# Working through swaps in a minibinder for a Moritella phosphatase

The starting design is a helical minibinder of 90 residues that lays its second helix across a Moritella protein phosphatase, possibly one domain of a larger protein.

Target: MITHKFIAENLVGRDYFVGDIHGELPLLMRALTRCRFDFDNDRLFSVGDMIDRGPQSLHTLNLLNESWFFAVLGNHEEMLLAEDEHKLTRLHKNAGGEWFYALAPEQQTACKLLIKQHCSYALTVKTAQGSVGISHAFAPVDWHVFLDESGIESSLLDDLVWSTAPYVAVKKGEFSRIDNVDVTIHGHVNCSQVVTNQNQLWIDTLSKTKRLTVLSSKQIFSVI

Starting binder: GDLERVDKFITYLLNKFGEDGDNKKIARYFLEVILEDDDLFEELAEIINKKASKKEVRKFMIKVLKELGLDDPDEIEDIVEEFFPALFDD

Predicted complex (target, then binder):
């Protein structure tokens, strides 16, 4: 698994960020049409949880083959990666992952390889407006921890994907400011609208609104 | 309030798992299910506030664990034992 990627500035188009997709590829394509997404010049960054529950998980996951699509690892992708572990496989099946175990073994292997090759635990995107840090669940208080990956403990990697602390922080309205990045963006916590506090955004609105949130970097920096 | 008590409970529970990554991930998903469901959240908060009996705690945990697909009695017992002492620690 890739720990972190730096993504250089897009000099020819716009950058967009999307909340948990959960296999709702038709909803995603409608959202991209509404913002007039340019597949030749624009880029889309996913907060993870591309798969499970929705009708098009495999096709959504295959977006990782596209040069315009980037994603961090969500807990649903990590459950998919689990091998020979009955606990995590049962958890995944009951979390909307049954579609995966119905695939032929070769397709299952291809899905795992695609995730391992393209997803990272975190992304740092240089946009026209500033730096954007992306992780699925949790942001460390100092985003520069990703500059030296040899010092990153497995507990941080698990927190980036699985942490429940953001659920409580969102309900309290109490967040840390994240140092050494202009803004961070996350999914995981189901929200009825985009939640912003300090320099952090939670944009997973699918389950509570039946709509995907897609924001440009310009929109993100207008609300912080 | 209830949210702060639940937060302390969650922090305490997750600290107990240490380096057992799979059980900790299951516990985190169990807690996610509760935190996303207002009725389950209120039920957990009530259990914590009144120091509910072992039987009541076990019933609640089994209900949620079965919804997660964890129906092996030995596995359920292991998880309940790790959670149960934390519910009644002062």
């Amino acid at each position: 698994m890739i720990t972190h990627k730096f993504i250089a500035e897009n000099l020819v188009g716009r950058d967009y960020f999307v909340g948990d997709i959960h296999g709702e590829l038709p909803l995603l394509m409608r959202a991209l049409t509404r913002c007039r997404f340019d597949f030749d010049n624009d880029r889309l960054f996913s907060v993870g949880d591309m798969i499970d529950r929705g009708p098009q998980s495999l096709h959504t996951l295959n977006l990782l083959n596209e040069s315009w699509f980037f994603a961090v690892l969500g807990n649903h992708e990590e459950m998919l990666l689990a091998e020979d572990e009955h606990k995590l496989t049962r958890l995944h099946k009951n979390a909307g992952g049954e579609w995966f175990y119905a695939l032929a073994p070769e397709q299952q292997t291809a899905c795992k390889l695609l995730i391992k090759q393209h997803c990272s635990y975190a992304l740092t995107v240089k946009t026209a407006q500033g730096s954007v840090g992306i992780s699925h669940a949790f942001a460390p208080v100092d985003w520069h921890v990703f500059l030296d990956e040899s010092g990153i403990e497995s507990s941080l990697l698990d927190d980036l994907v699985w942490s429940t602390a953001p659920y409580v922080a969102v309900k309290k309205g109490e967040f840390s400011r994240i140092d050494n990045v202009d803004v961070t963006i996350h999914g995981h916590v189901n929200c009825s609208q985009v939640v912003t506090n300090q320099n952090q955004l939670w944009i997973d609105t699918l389950s509570k609104t039946k709509r995907l949130t897609v924001l440009s970097s310009k929109q993100i920096f207008s609300v912080i | 309030g209830d949210l702060e008590r639940v937060d302390k409970f969650i922090t305490y529970l997750l600290n107990k798992f240490g380096e057992d990554g799979d059980n900790k991930k299951i516990a985190r998903y169990f807690l996610e299910v509760i935190l996303e469901d207002d009725d389950l959240f209120e039920e957990l908060a009530e259990i914590i506030n009144k120091k509910a009996s072992k039987k009541e705690v076990r019933k609640f945990m089994i209900k949620v664990l079965k919804e997660l697909g964890l129906d092996d009695p030995d596995e359920i017992e292991d998880i309940v034992e790790e959670f149960f002492p934390a519910l009644f620690d002062d």

Along that helix, binder K25 and R28 pair with target E78 and D159, Y29 reaches target R53, and E32 and E36 meet target Y167. From the first helix, binder L3 rests on target V168, K171 and K172.

All structures and effects here come from comparing computer predictions, and none is measured. Each step makes one swap in the parent, the best design so far.

## Step 1

Problem: Binder D72, in a loop, has no lasting target contact. Is D72E predicted to improve binding, or is it a liability?

Solution: It's a severe predicted liability, and the parent stays. The variant cannot be placed reliably on the target. Contacts don't explain this, though aspartate may support the loop's shape.

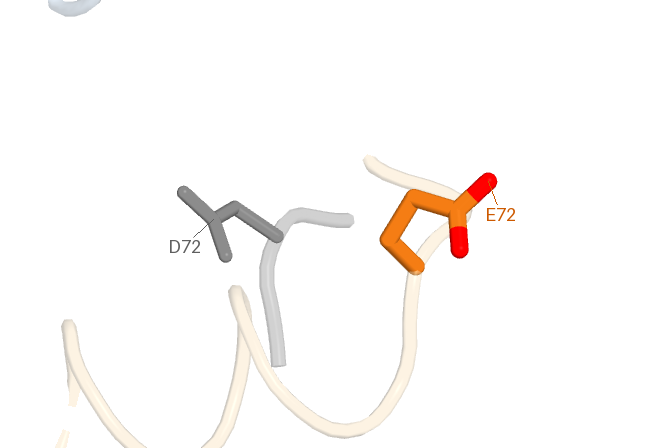
D72E is overlaid on the parent's pose, with the old side chain gray, the new one orange and no target residue (otherwise blue) near enough to draw. Each close-up shows one of several predicted models, with close polar atoms joined by dashes; a bond that most other predictions lack is treated as absent in the text.

## Step 2

Problem: Binder E32, in helix 2, touches and hydrogen-bonds to target Y167. Would E32S strengthen the predicted grip?

Solution: Yes, predicted binding strengthens, and this variant becomes the parent. Serine still touches Y167, binder E36 takes over the hydrogen bond, and binder D38 gains a salt bridge to target K171. The smaller side chain probably lets its neighbors settle closer.

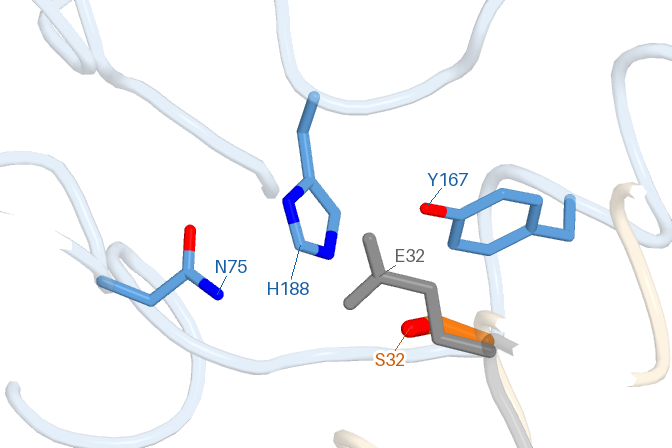
E32S is shown with target N75, Y167 and H188.

## Step 3

Problem: Binder K25, in helix 2, forms salt bridges with target E78 and D158 and lies against L88 and W162. How should K25T rank against the parent in predicted binding?

Solution: Far below, so lysine stays. No dependable binding pose emerges. Short, uncharged threonine presumably cannot reach the acids or cover the hydrophobic surface beside them.

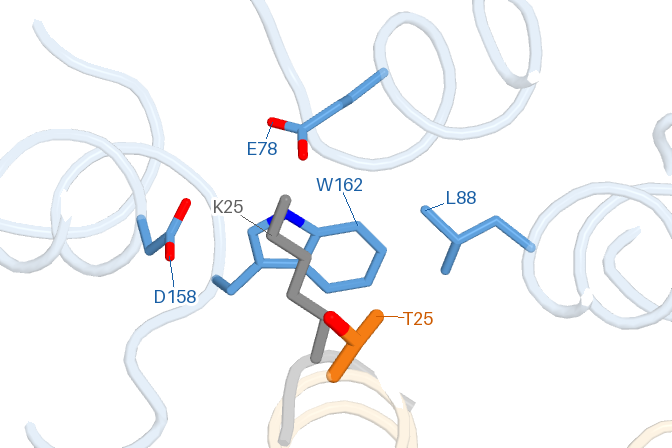
K25T is overlaid on the parent's pose beside target E78, L88, D158 and W162.

## Step 4

Problem: Binder R28, in helix 2, pairs with target D159 and rests on W162 and T164. Estimate whether R28A improves, impairs or maintains predicted binding.

Solution: It likely impairs binding greatly and is dropped. Alanine loses the salt bridge and only grazes W162 and T164, while several binder contacts with target Y167 disappear. Both charge and bulk appear to matter.

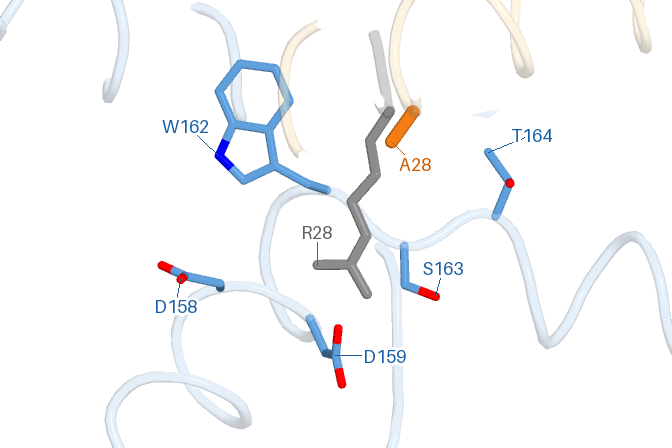
R28A is shown with target D158, D159, W162, S163 and T164.

## Step 5

Problem: Binder S32 sits against target Y167. Is S32V expected to help binding, or is it a liability?

Solution: It's a large predicted liability, so serine stays. Valine leaves Y167 and merely brushes target T164 and H188, and binder D38 loses its bridge to target K171. A branched, nonpolar side chain may fit this spot poorly.

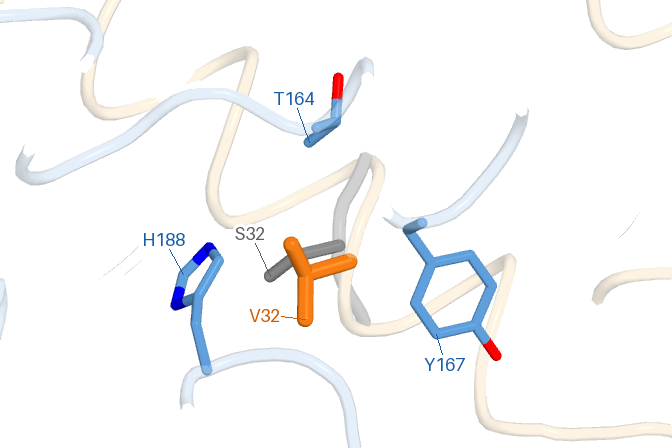
S32V is shown with target T164, Y167 and H188.

## Step 6

Problem: Binder D22, in helix 2, touches and hydrogen-bonds to target H86. Would D22K tighten the modelled grip?

Solution: No, the modelled grip weakens sharply, and aspartate stays. The variant's placement becomes uncertain. Reversing the charge probably forfeits the histidine bond and may also destabilize the start of the helix.

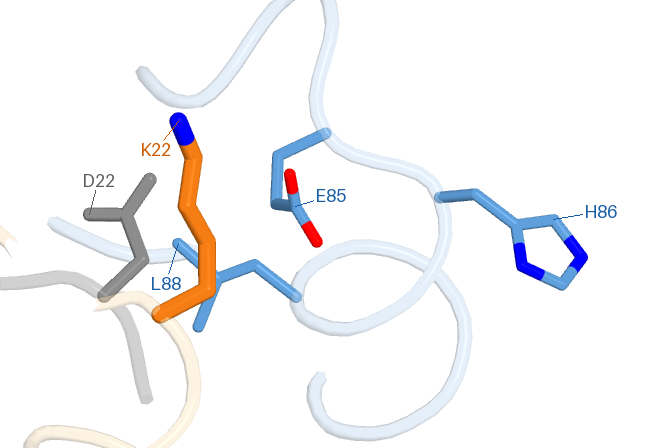
D22K is shown with target E85, H86 and L88.

## Step 7

Problem: Binder L14, in helix 1, only grazes target T164. Where should L14I rank in predicted binding?

Solution: Below the parent, which is kept. Isoleucine makes no persistent target contact. New contacts elsewhere, including binder D20 with target K87, don't explain the decline. Leucine's shape may matter for packing within the binder.

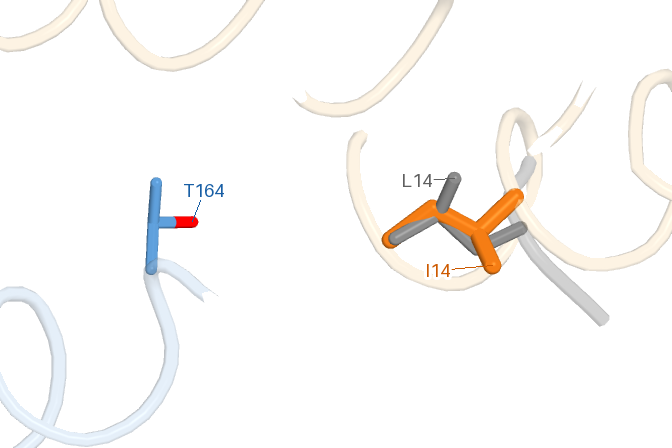
L14I is shown with target T164.

## Step 8

Problem: Binder R28 bridges to target D159 and leans on W162 and T164. Estimate whether R28E improves, impairs or maintains computed binding.

Solution: It likely impairs binding, though less than alanine, and arginine stays. Glutamate touches target W162 and S163 and hydrogen-bonds to T164, while binder K24 picks up D159. Binder S32 loses its contact with target Y167, and E36 its hydrogen bond there. A longer side chain seems to recover only part of arginine's role.

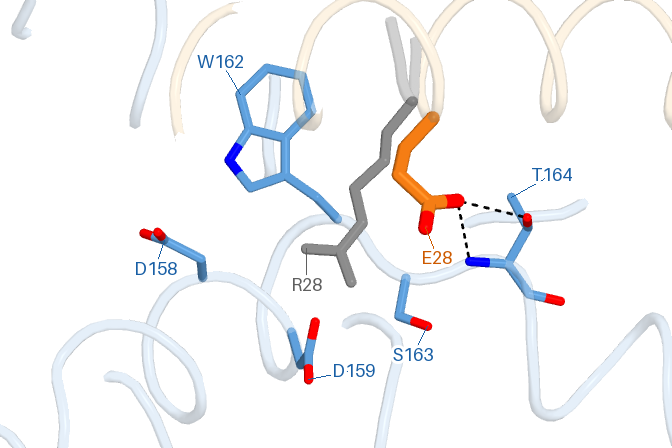
R28E is shown with target D158, D159, W162, S163 and T164.

## Step 9

Problem: Binder E36, in helix 2, touches and hydrogen-bonds to target Y167 and N190. Is E36D a predicted gain or a liability?

Solution: Neither; it's predicted to be neutral, and the parent stays. Aspartate still touches both residues and bonds to the side chain and backbone of N190, which may offset the lost Y167 hydrogen bond.

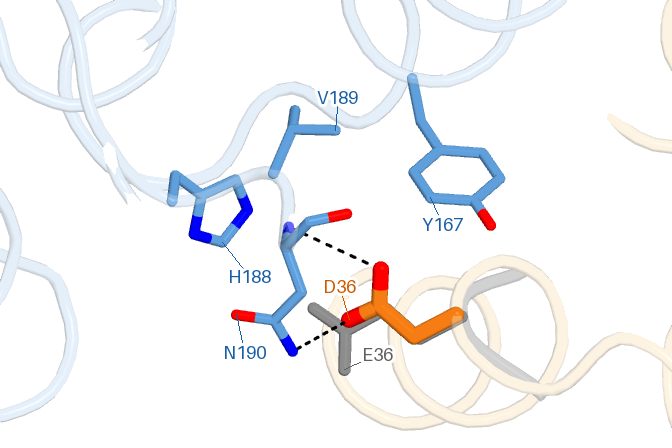
E36D is shown with target Y167, H188, V189 and N190.

## Step 10

Problem: Binder Y29, in helix 2, hydrogen-bonds to target R53 and nestles against L91 and A95. Would Y29M strengthen the predicted hold?

Solution: No, the predicted hold weakens, so tyrosine stays. Methionine meets target M79, L91 and W162 but loses R53 and A95. A flexible chain probably fills this pocket less well than a ring.

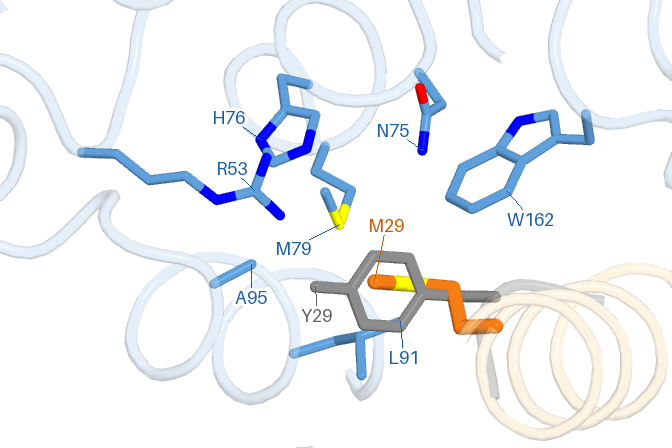
Y29M is shown with target R53, N75, H76, M79, L91, A95 and W162.

## Step 11

Problem: Binder D20, in a loop, has no regular target partner. How should D20N rank in computed binding?

Solution: Level with the parent, so it is not adopted. Asparagine touches target D158, but apparently neither this contact nor the lost charge matters much.

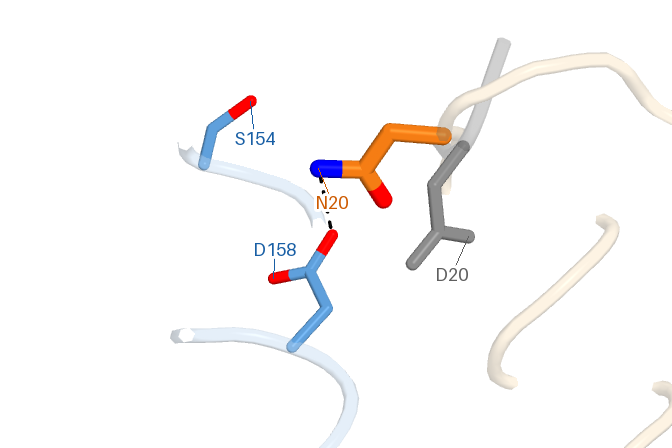
D20N is shown with target S154 and D158.

## Step 12

Problem: Binder L14 makes only glancing contact with target T164. Estimate whether L14Y improves, impairs or maintains modelled binding.

Solution: It likely impairs binding badly, and leucine stays. Tyrosine just brushes target D159. Binder L3 loses target V168 and K172, and binder E36 loses its bond to target Y167. The bulky ring may shift the binder's helices.

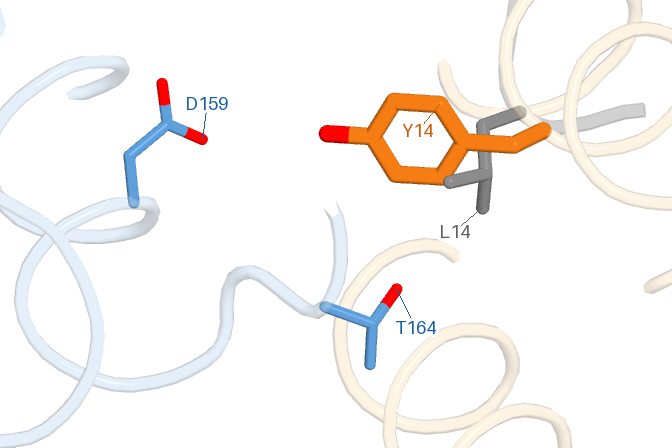
L14Y is shown with target D159 and T164.

## Step 13

Problem: Binder F83, in helix 5, lightly touches target K87 and R90. Is F83I expected to improve binding, or is it a liability?

Solution: It improves predicted binding and gives the new parent. Isoleucine has no lasting target contact, but neighboring binder E82 gains a salt bridge to target K87. Removing the ring may make room for that pairing.

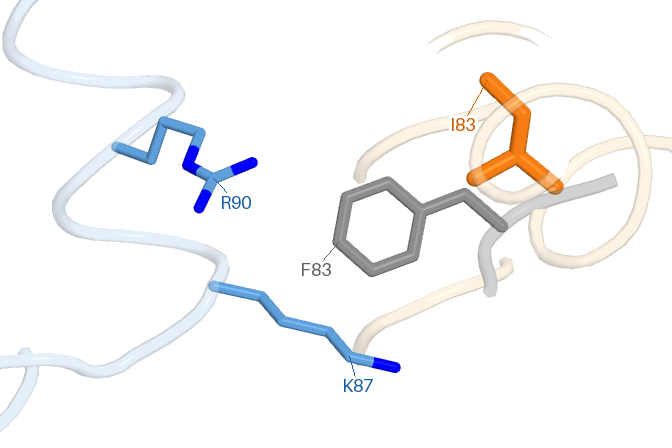
F83I is shown with target K87 and R90.

## Step 14

Problem: Binder Y29 bonds to target R53 through its hydroxyl and rests on L91 and A95. Would Y29F strengthen the computed grip?

Solution: No, computed binding stays roughly where it was, and tyrosine is kept. Phenylalanine loses the R53 bond, retains L91 and A95, and adds target W162. Together with step 10, this suggests that the ring matters more than the hydroxyl.

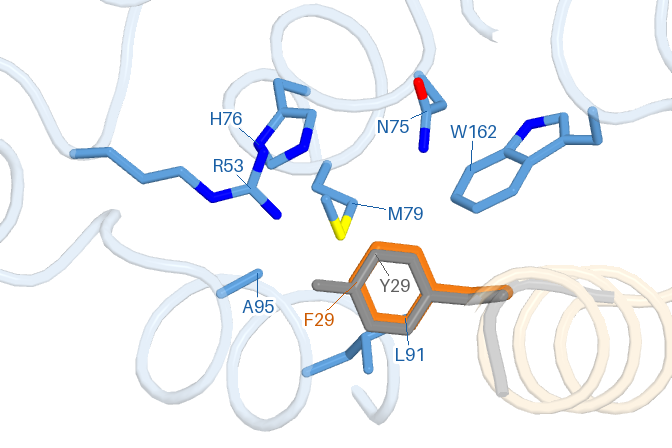
Y29F is shown with target R53, N75, H76, M79, L91, A95 and W162.

## Step 15

Problem: Binder L3, in helix 1, lies against target V168, K171 and K172. Where should L3I rank in predicted binding?

Solution: Level with the parent, which stays. Isoleucine keeps the same partners, so either hydrophobic shape seems adequate. Binder D7 gains a salt bridge to target K172, while binder D38 loses its bridge to K171.

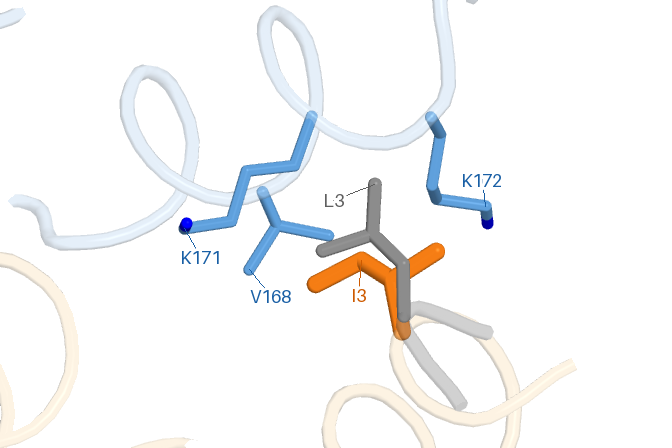
L3I is shown with target V168, K171 and K172.

## Step 16

Problem: Binder E75, in a loop, forms a salt bridge with target R90. Estimate whether E75Q improves, impairs or maintains predicted binding.

Solution: It likely maintains binding and is not carried forward. Glutamine only skims R90, suggesting that the salt bridge contributes little.

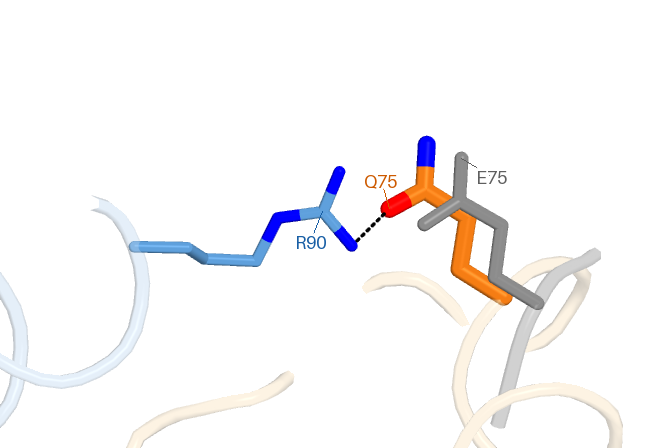
E75Q is shown with target R90.

## What this target wants

The best design carries E32S+F83I. Its modelled interface is confident, and its predicted binding is far better than the starting design's.

Final binder: GDLERVDKFITYLLNKFGEDGDNKKIARYFLSVILEDDDLFEELAEIINKKASKKEVRKFMIKVLKELGLDDPDEIEDIVEEIFPALFDD

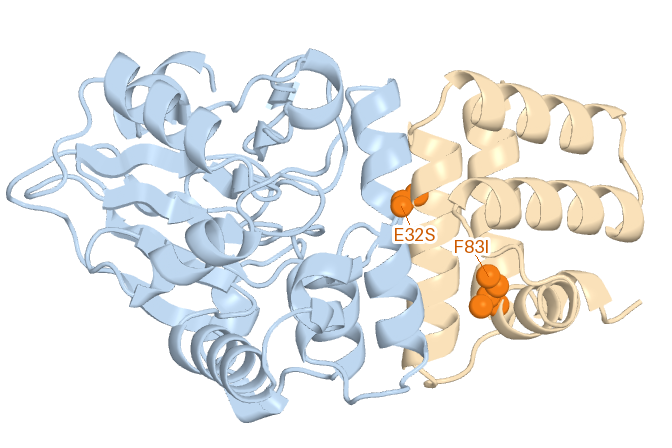
The final complex shows the target in pale blue, the binder in pale orange and the changed side chains as orange spheres.

The predictions favor an interface carried by binder helix 2. It needs long, positive side chains at 25 and 28, facing target E78, D158 and D159 and lying across W162. Aspartate suits position 22, beside target H86, and an aromatic ring suits 29, against target L91 and A95. Near target Y167, small, polar serine is preferred at 32, and either acid serves at 36.

Outside that helix, the predictions favor isoleucine over phenylalanine at binder position 83 and tolerate the similar replacements tried at 3, 20 and 75. They argue against shortening K25 or R28, reversing the charge at 22 or 28, and placing methionine at 29 or valine at 32. Binder L14 and D72 also look best left alone, despite having little or no contact with the target.